# Mutations in a minibinder against an Actinomycetes single-stranded DNA-binding protein

Target, single-stranded DNA-binding protein from an Actinomycetes bacterium: MLSTTTITGRLTHAPELRQTPGGKDVTTLRVAVSDHRLDGATRFVDIDQWEQAAHHAYDHLTVGQEIAAEGLLDARPYVTDAGEPRVGWTLLRPRVEWGSKPLRDVSTERMMDEARRRREALQHPGTAPPPAA

Starting minibinder, 73 residues: SDIAFNILILLLYIASENGDDESMEEIEEIFENEPPSIKLAKEVFKKIKPSPDVPEIVFEIVEELFEEAEKNQ

Folding the sequences together gives this model.
Amino acid sequence: MLSTTTITGRLTHAPELRQTPGGKDVTTLRVAVSDHRLDGATRFVDIDQWEQAAHHAYDHLTVGQEIAAEGLLDARPYVTDAGEPRVGWTLLRPRVEWGSKPLRDVSTERMMDEARRRREALQHPGTAPPPAA
Amino acid sequence: SDIAFNILILLLYIASENGDDESMEEIEEIFENEPPSIKLAKEVFKKIKPSPDVPEIVFEIVEELFEEAEKNQ
């Protein structure tokens, strides 16, 4: 039997590194996926990146980055803080590719530059970031 | 449209950085139930509070995308 899911979409936030209780580094890529064949409905799909892949994503990705991935789609129920039931989508065992940045997405380069500056400031406490520009 | 989608993504980022769970849920509900539109993006943007925690460049990009959408009208 064969089951695989392929998605393309854009990151909703800059990746943040975290560490599991077992000491492994991880980041979660949350990808907003839109498919016009489903009346333009958008899904949020989470993709965990581990260790070296987590660090690479943290170093290079920011909000709006185009992501292509394939893996095993898993659906998990959760409840929002407002008490509403939702479904969380996760790709398991993912293969991830970062999309090209077309010229019409120049704004994303500016966001990547700012996200990098914020990450560097967090790594060096006591150094205030410069004013936004 | 792709512009409206990108604006809503940036607004979702802003709401997340502000801890504004209500705006986050509103944007996610829009994505789940209807195609992104400039009208919906404007309605959400009016509710988004200014915040010193979000870099100014993000708001500049949102405004540039709104201007681009108006040029394509």

The target site comprised strand residues such as R10, R30 and F44, loop residues such as H13, V63 and R104, and a helical stretch from R110 to R118. Every structure and outcome here was computed, and none was measured. The starting design, the first running best, had no reliably predicted placement on the target.

## Step 1: F5->I, E32->Q, P35->M

F5->I, E32->Q and P35->M gave a design expected to be a weaker binder than the start. The mutations removed a ring from helix 1, a charge from helix 2 and a loop proline. Neither design docked convincingly, so contacts offered no explanation.

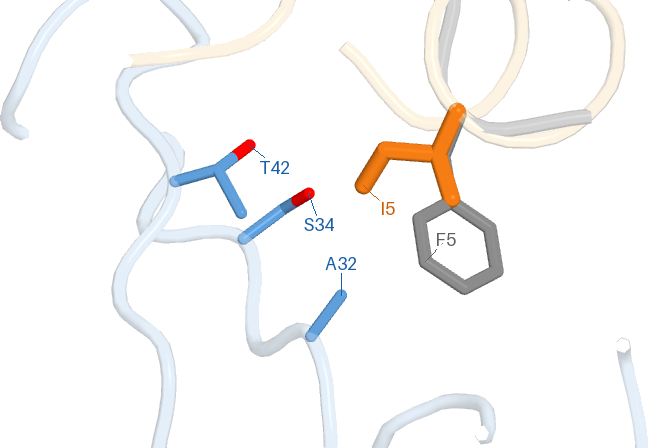
F5->I near target A32, S34 and T42, with the old side chain gray, the new one orange and target residues blue. Throughout, dashed lines are the polar contacts of just the one model drawn; the description keeps to bonds found in a majority of the models.

## Step 2: D21->L, E29->M, E32->Q, E60->L

With D21->L, E29->M, E32->Q and E60->L, a weaker binder was again expected. Acidic side chains in helices 2 and 4 became neutral, and the placement stayed uncertain.

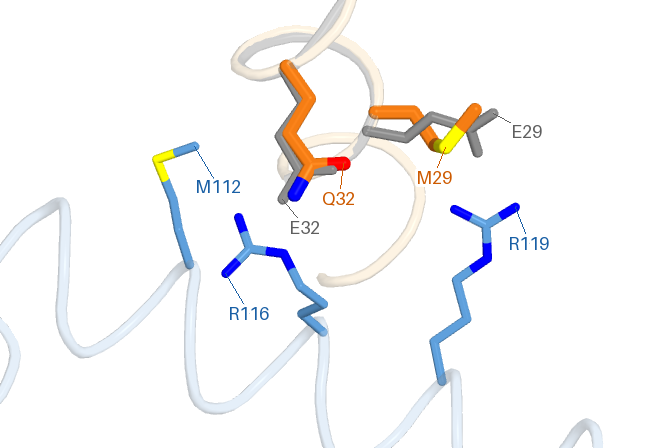
E32->Q and E29->M with target M112, R116 and R119.

## Step 3: L12->M, Y13->D, F31->Y, E60->R

The variant carrying L12->M, Y13->D, F31->Y and E60->R was expected to be a weaker binder. It added an acid to helix 1 and reversed a charge in helix 4, without yielding a dependable interface.

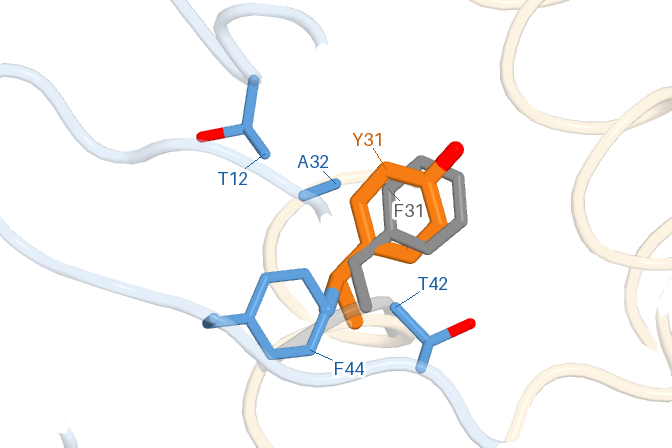
F31->Y with target T12, A32, T42 and F44.

## Step 4: I9->L, L10->S, Y13->I, E28->I

I9->L, L10->S, Y13->I and E28->I also produced what was expected to be a weaker binder. These mutations mostly reshaped the nonpolar surface of helix 1, and the binding mode remained unresolved.

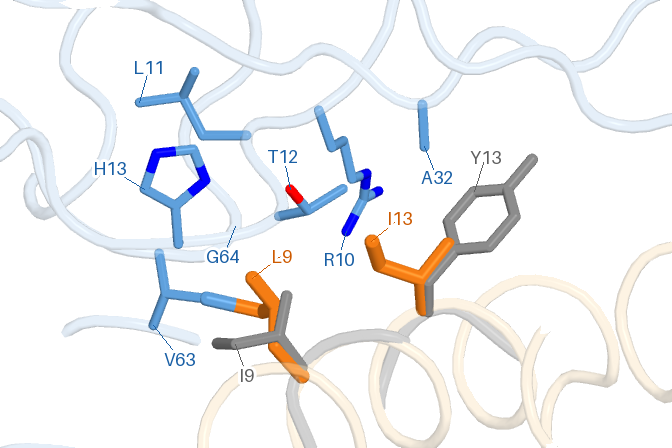
Y13->I and I9->L with target R10, T12, H13, A32 and V63.

## Step 5: N6->D, L10->M, E34->L, E56->A

After N6->D, L10->M, E34->L and E56->A, the design was expected to be a weaker binder. Helix 1 gained an acid, while a loop and helix 4 lost theirs. No trustworthy contacts emerged, and the start remained the running best.

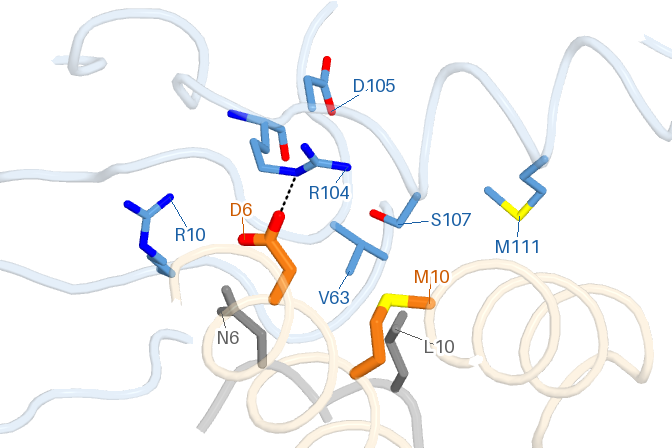
N6->D and L10->M with target R10, V63, R104 and M111.

## Step 6: E28->Y, F31->M, P55->F

Together, E28->Y, F31->M and P55->F gave a design expected to be a much stronger binder. A well-defined complex appeared for the first time. In helix 2, Y28 hydrogen-bonded to target R30 and rested against target F44. M31 lay against target T42 and F44 and formed a main-chain hydrogen bond with T42. The loop residue F55 only grazed target E114 and R118.

Tyrosine offers both a ring and a hydroxyl, and methionine is flexible, which plausibly suited the patch around target F44. No mutation was tested alone, and all three entered the running best.

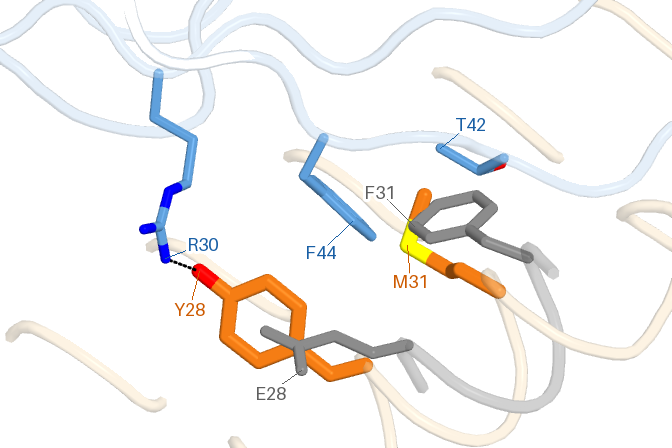
F31->M and E28->Y with target R30, T42 and F44.

## Step 7: L12->M, P35->T, V54->K, E64->W

L12->M, P35->T, V54->K and E64->W were expected to make a much weaker binder. M12 added contact with target F44, T35 hydrogen-bonded to the target D39 backbone, and W64 reached target M111. However, the binder shifted, K54 lost valine's packing on target R118, and binder L10 left target V63. Lysine may have been unwelcome near the arginine.

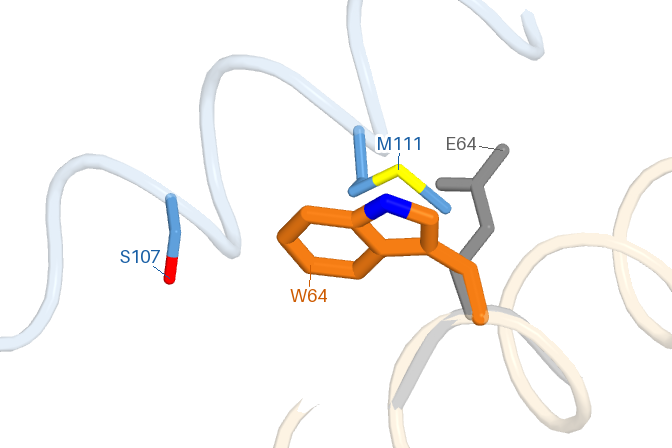
E64->W with target S107 and M111.

## Step 8: F5->W, Y28->L, E32->K

With F5->W, Y28->L and E32->K, a much weaker binder was expected, and the defined placement vanished. Binder F5 had rested on target A32 and S34, where tryptophan may have been too large. Leucine could not reproduce Y28's hydrogen bond to target R30, and lysine reversed the charge that had paired E32 with target R86.

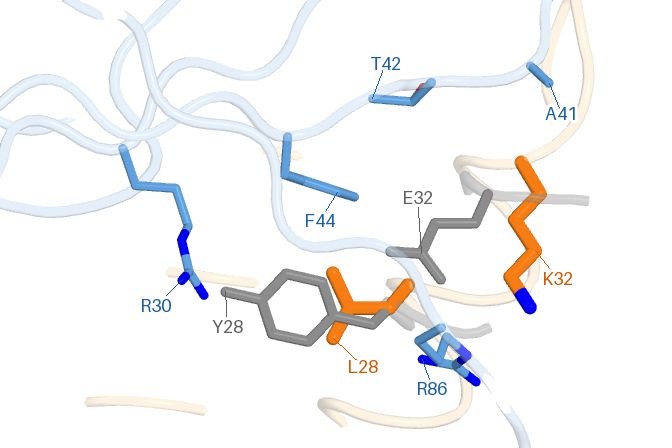
E32->K and Y28->L with target R30, T42, F44 and R86.

## Step 9: I9->V, E17->T, E29->I, E60->G

The combination of I9->V, E17->T, E29->I and E60->G was expected to be a much weaker binder. Binder E17, E29 and E60 had formed salt bridges with target R118, R86 and R110, respectively, and all were lost. The shorter V9 only brushed the target, where isoleucine had packed against R10 and A32, and the binder moved. Lost charge pairing and looser packing may both have contributed.

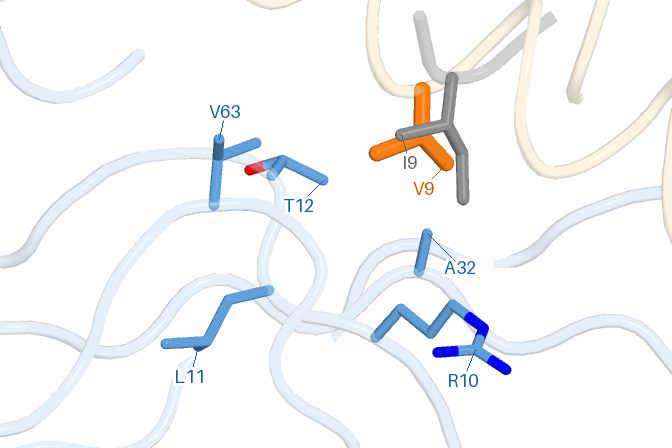
I9->V with target R10, L11, T12, A32 and V63.

## Step 10: L10->Y, Y13->R, I61->N

L10->Y, Y13->R and I61->N left a design expected to be a much weaker binder. It no longer docked reliably. Binder L10 had contacted target V63 and L103, Y13 had covered target H13 and V63, and I61 had met target M111. More polar side chains probably suited these largely nonpolar contacts poorly.

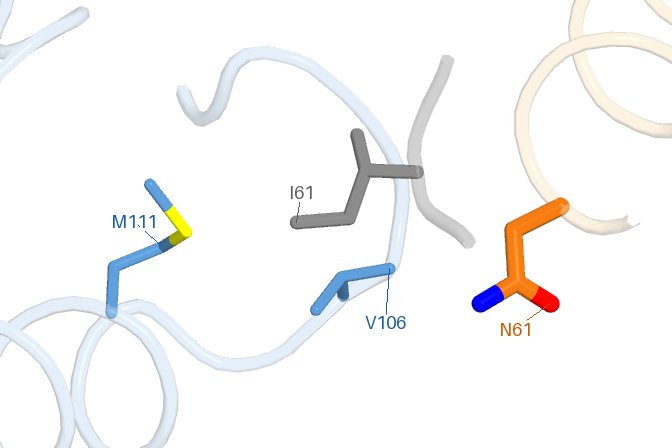
I61->N with target V106 and M111.

## Step 11: L40->T, S51->K, P52->S, I61->V

With L40->T, S51->K, P52->S and I61->V, the design was expected to be a stronger binder. Positions 40, 51 and 52 had no persistent target contact before or after. In helix 4, V61 packed against target R104 and V106, whereas isoleucine had met target M111, and binder E64 gained a salt bridge with target R104.

The smaller side chain may have let the helix settle against this target loop, although indirect effects of the other mutations could not be excluded. All four joined the running best.

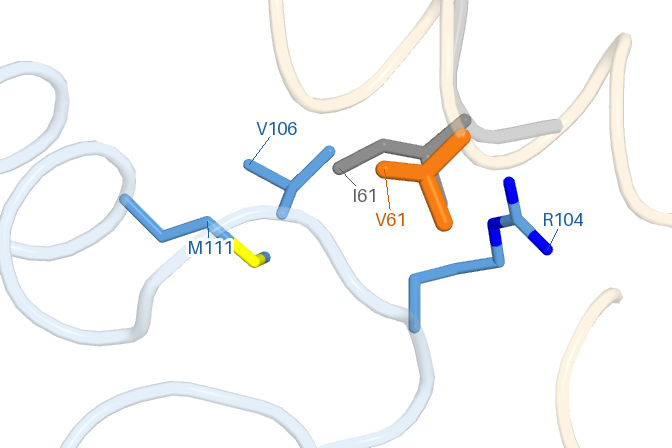
I61->V with target R104, V106 and M111.

## Step 12: N6->S, I9->V, N18->S, E56->Y

N6->S, I9->V, N18->S and E56->Y yielded a design expected to be a weaker binder. The serines, probably too short, lost the asparagines' hydrogen bonds to target R10 and R118, and V9 again packed loosely. Y56 touched target A132, but this position's backbone hydrogen bond to target E114 disappeared. A salt bridge from binder E17 to target R118 did not make up the difference.

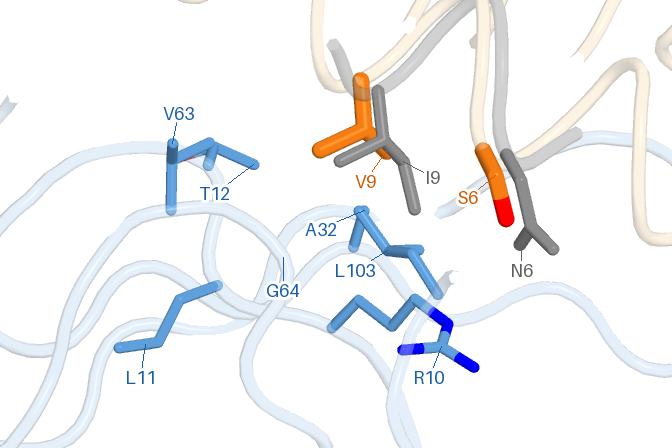
I9->V and N6->S with target R10, T12, A32 and L103.

## Step 13: F5->L, E34->H, I57->T, V58->R

For F5->L, E34->H, I57->T and V58->R, the expectation was a much weaker binder. L5 kept only a light touch on target T42, and position 34 stayed peripheral. T57 lost isoleucine's packing against target R110, M111 and E114, and the backbone hydrogen bonds from positions 57 and 58 to E114 broke. The binder shifted, suggesting that nonpolar packing had helped anchor helices 1 and 4.

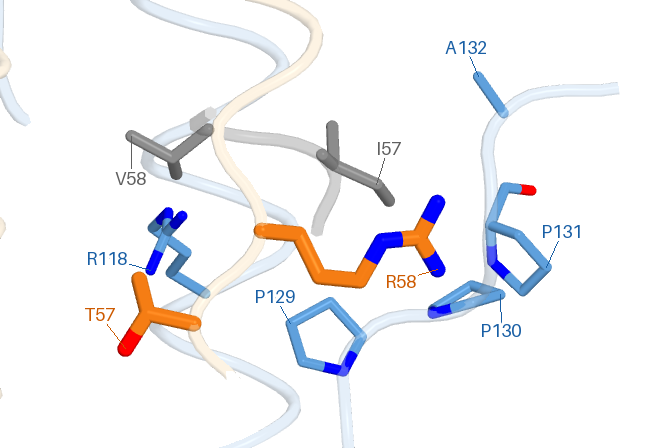
I57->T and V58->R with target R118, P129, P130, P131 and A132.

## Step 14: Y13->F, I57->L, V61->A

Y13->F, I57->L and V61->A were expected to give a much weaker binder. F13 kept target V63 but lost target H13, as did binder S16. L57 only skimmed target M111, and A61 made no lasting contact. Since all three replacements were hydrophobic, shape, size and the tyrosine hydroxyl may have mattered beyond nonpolar character.

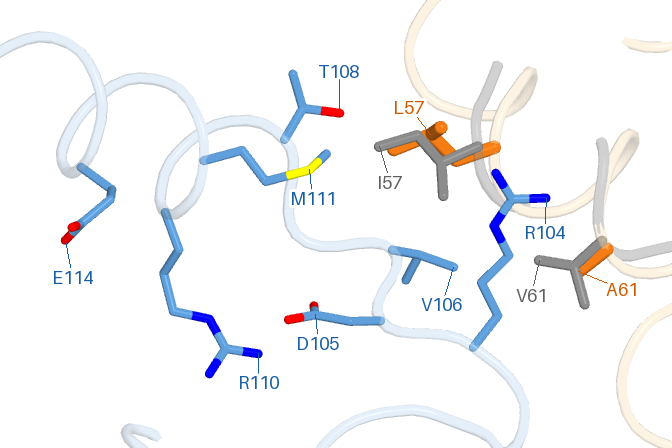
I57->L and V61->A with target R104, V106, R110, M111 and E114.

## Step 15: N6->Q, L10->V, E29->A, E34->D

A design bearing N6->Q, L10->V, E29->A and E34->D was expected to be a much weaker binder. Q6 hydrogen-bonded to the target L103 backbone instead of target R10, and V10 exchanged target V63 and L103 for V106. Positions 29 and 34 had made only slight contact, so altered side-chain lengths in helix 1 were the likelier cause of the accompanying shift in placement.

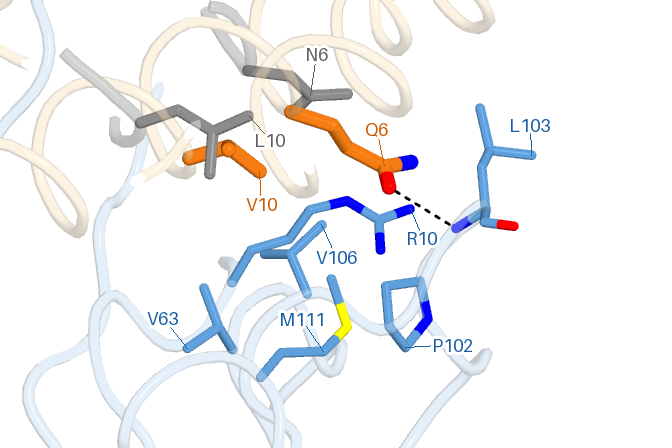
N6->Q and L10->V with target R10, V63, L103 and V106.

## Step 16: I9->N, E17->Q, P35->L, P36->R

Once I9->N, E17->Q, P35->L and P36->R were introduced, a much weaker binder was expected. No reliable complex remained, even though Q17 removed a charge that had sat near target E16. N9 put a polar amide where isoleucine had packed against target R10 and A32. Replacing the prolines may also have loosened the binder loop beside target G40.

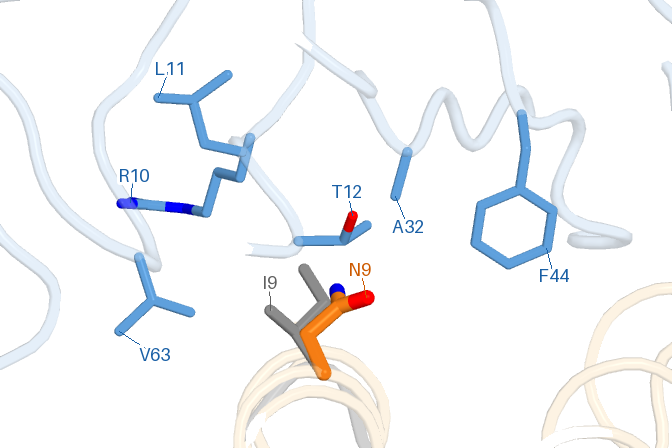
I9->N with target R10, T12, A32 and F44.

## Step 17: Y28->E, E29->D, V54->K

Y28->E, E29->D and V54->K resulted in a design expected to be a much weaker binder. Yet E28 formed a salt bridge with target R30 and still touched target F44, while D29 paired with target R86. K54 lost valine's light contact with target E114 and R118, and binder E64 lost its bridge to target R104. The contacts did not fully explain so large a drop, though the missing ring may have contributed.

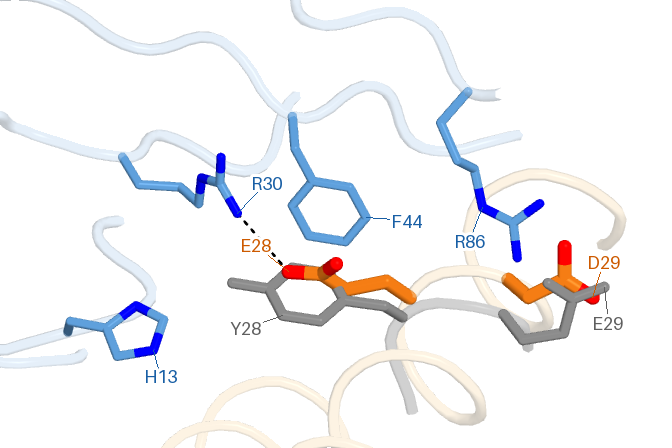
Y28->E and E29->D with target R30, F44 and R86.

## Step 18: N6->D, Y13->Q, N18->E, F55->M

The variant with N6->D, Y13->Q, N18->E and F55->M was expected to be a much weaker binder. D6 formed a salt bridge with target R10, but Q13 lost target H13, and both E18 and M55 lost target R118. Binder F5 and I9 also gave up some contacts. New packing by binder I9, V54 and I57 apparently did not compensate.

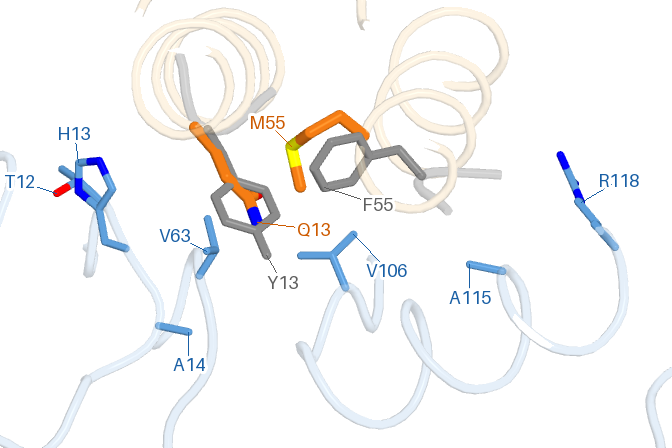
Y13->Q and F55->M with target H13, V63 and R118.

## The best design overall

The design from step 11 was the best overall and was expected to be a much stronger binder than the start. It carried E28->Y, F31->M, L40->T, S51->K, P52->S, P55->F and I61->V.

Final sequence: SDIAFNILILLLYIASENGDDESMEEIYEIMENEPPSIKTAKEVFKKIKPKSDVFEIVFEVVEELFEEAEKNQ

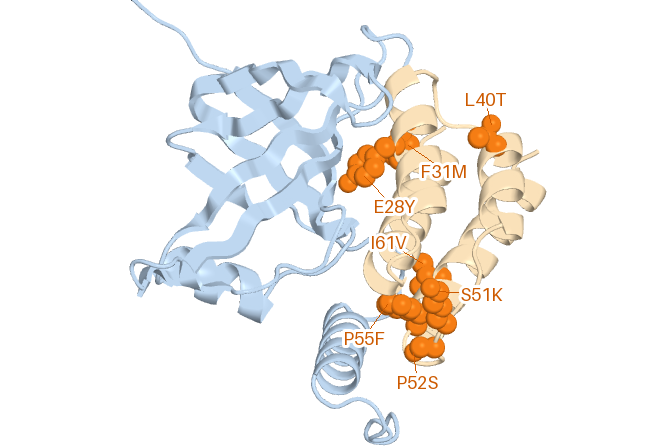
The final complex, with the target pale blue, the binder pale orange and side chains differing from the start as orange spheres.

## What the predictions favored

Mutations always came in groups, so preferences at single positions remained inferences. In helix 1, the predictions favored nonpolar F5, I9, L10 and L12 against the target surface around A32, T12 and V63. They also favored tyrosine at 13 beside target H13, and asparagines at 6 and 18 for hydrogen bonds to target R10 and R118.

In helix 2, they favored a hydrogen-bonding ring at 28 and flexible methionine at 31, both against target F44, with E32 alongside. Further along, F55 met target R118, and branched I57 packed against the target helix while nearby backbone groups bonded to target E114. Compact V61 and acidic E64 engaged target R104.

The predictions disfavored smaller or more polar replacements at most packing positions, and added positive charge at binder positions 13, 32, 54 and 58. Although the site was rich in arginine, variants that gained salt bridges while losing close packing were still expected to be weaker binders.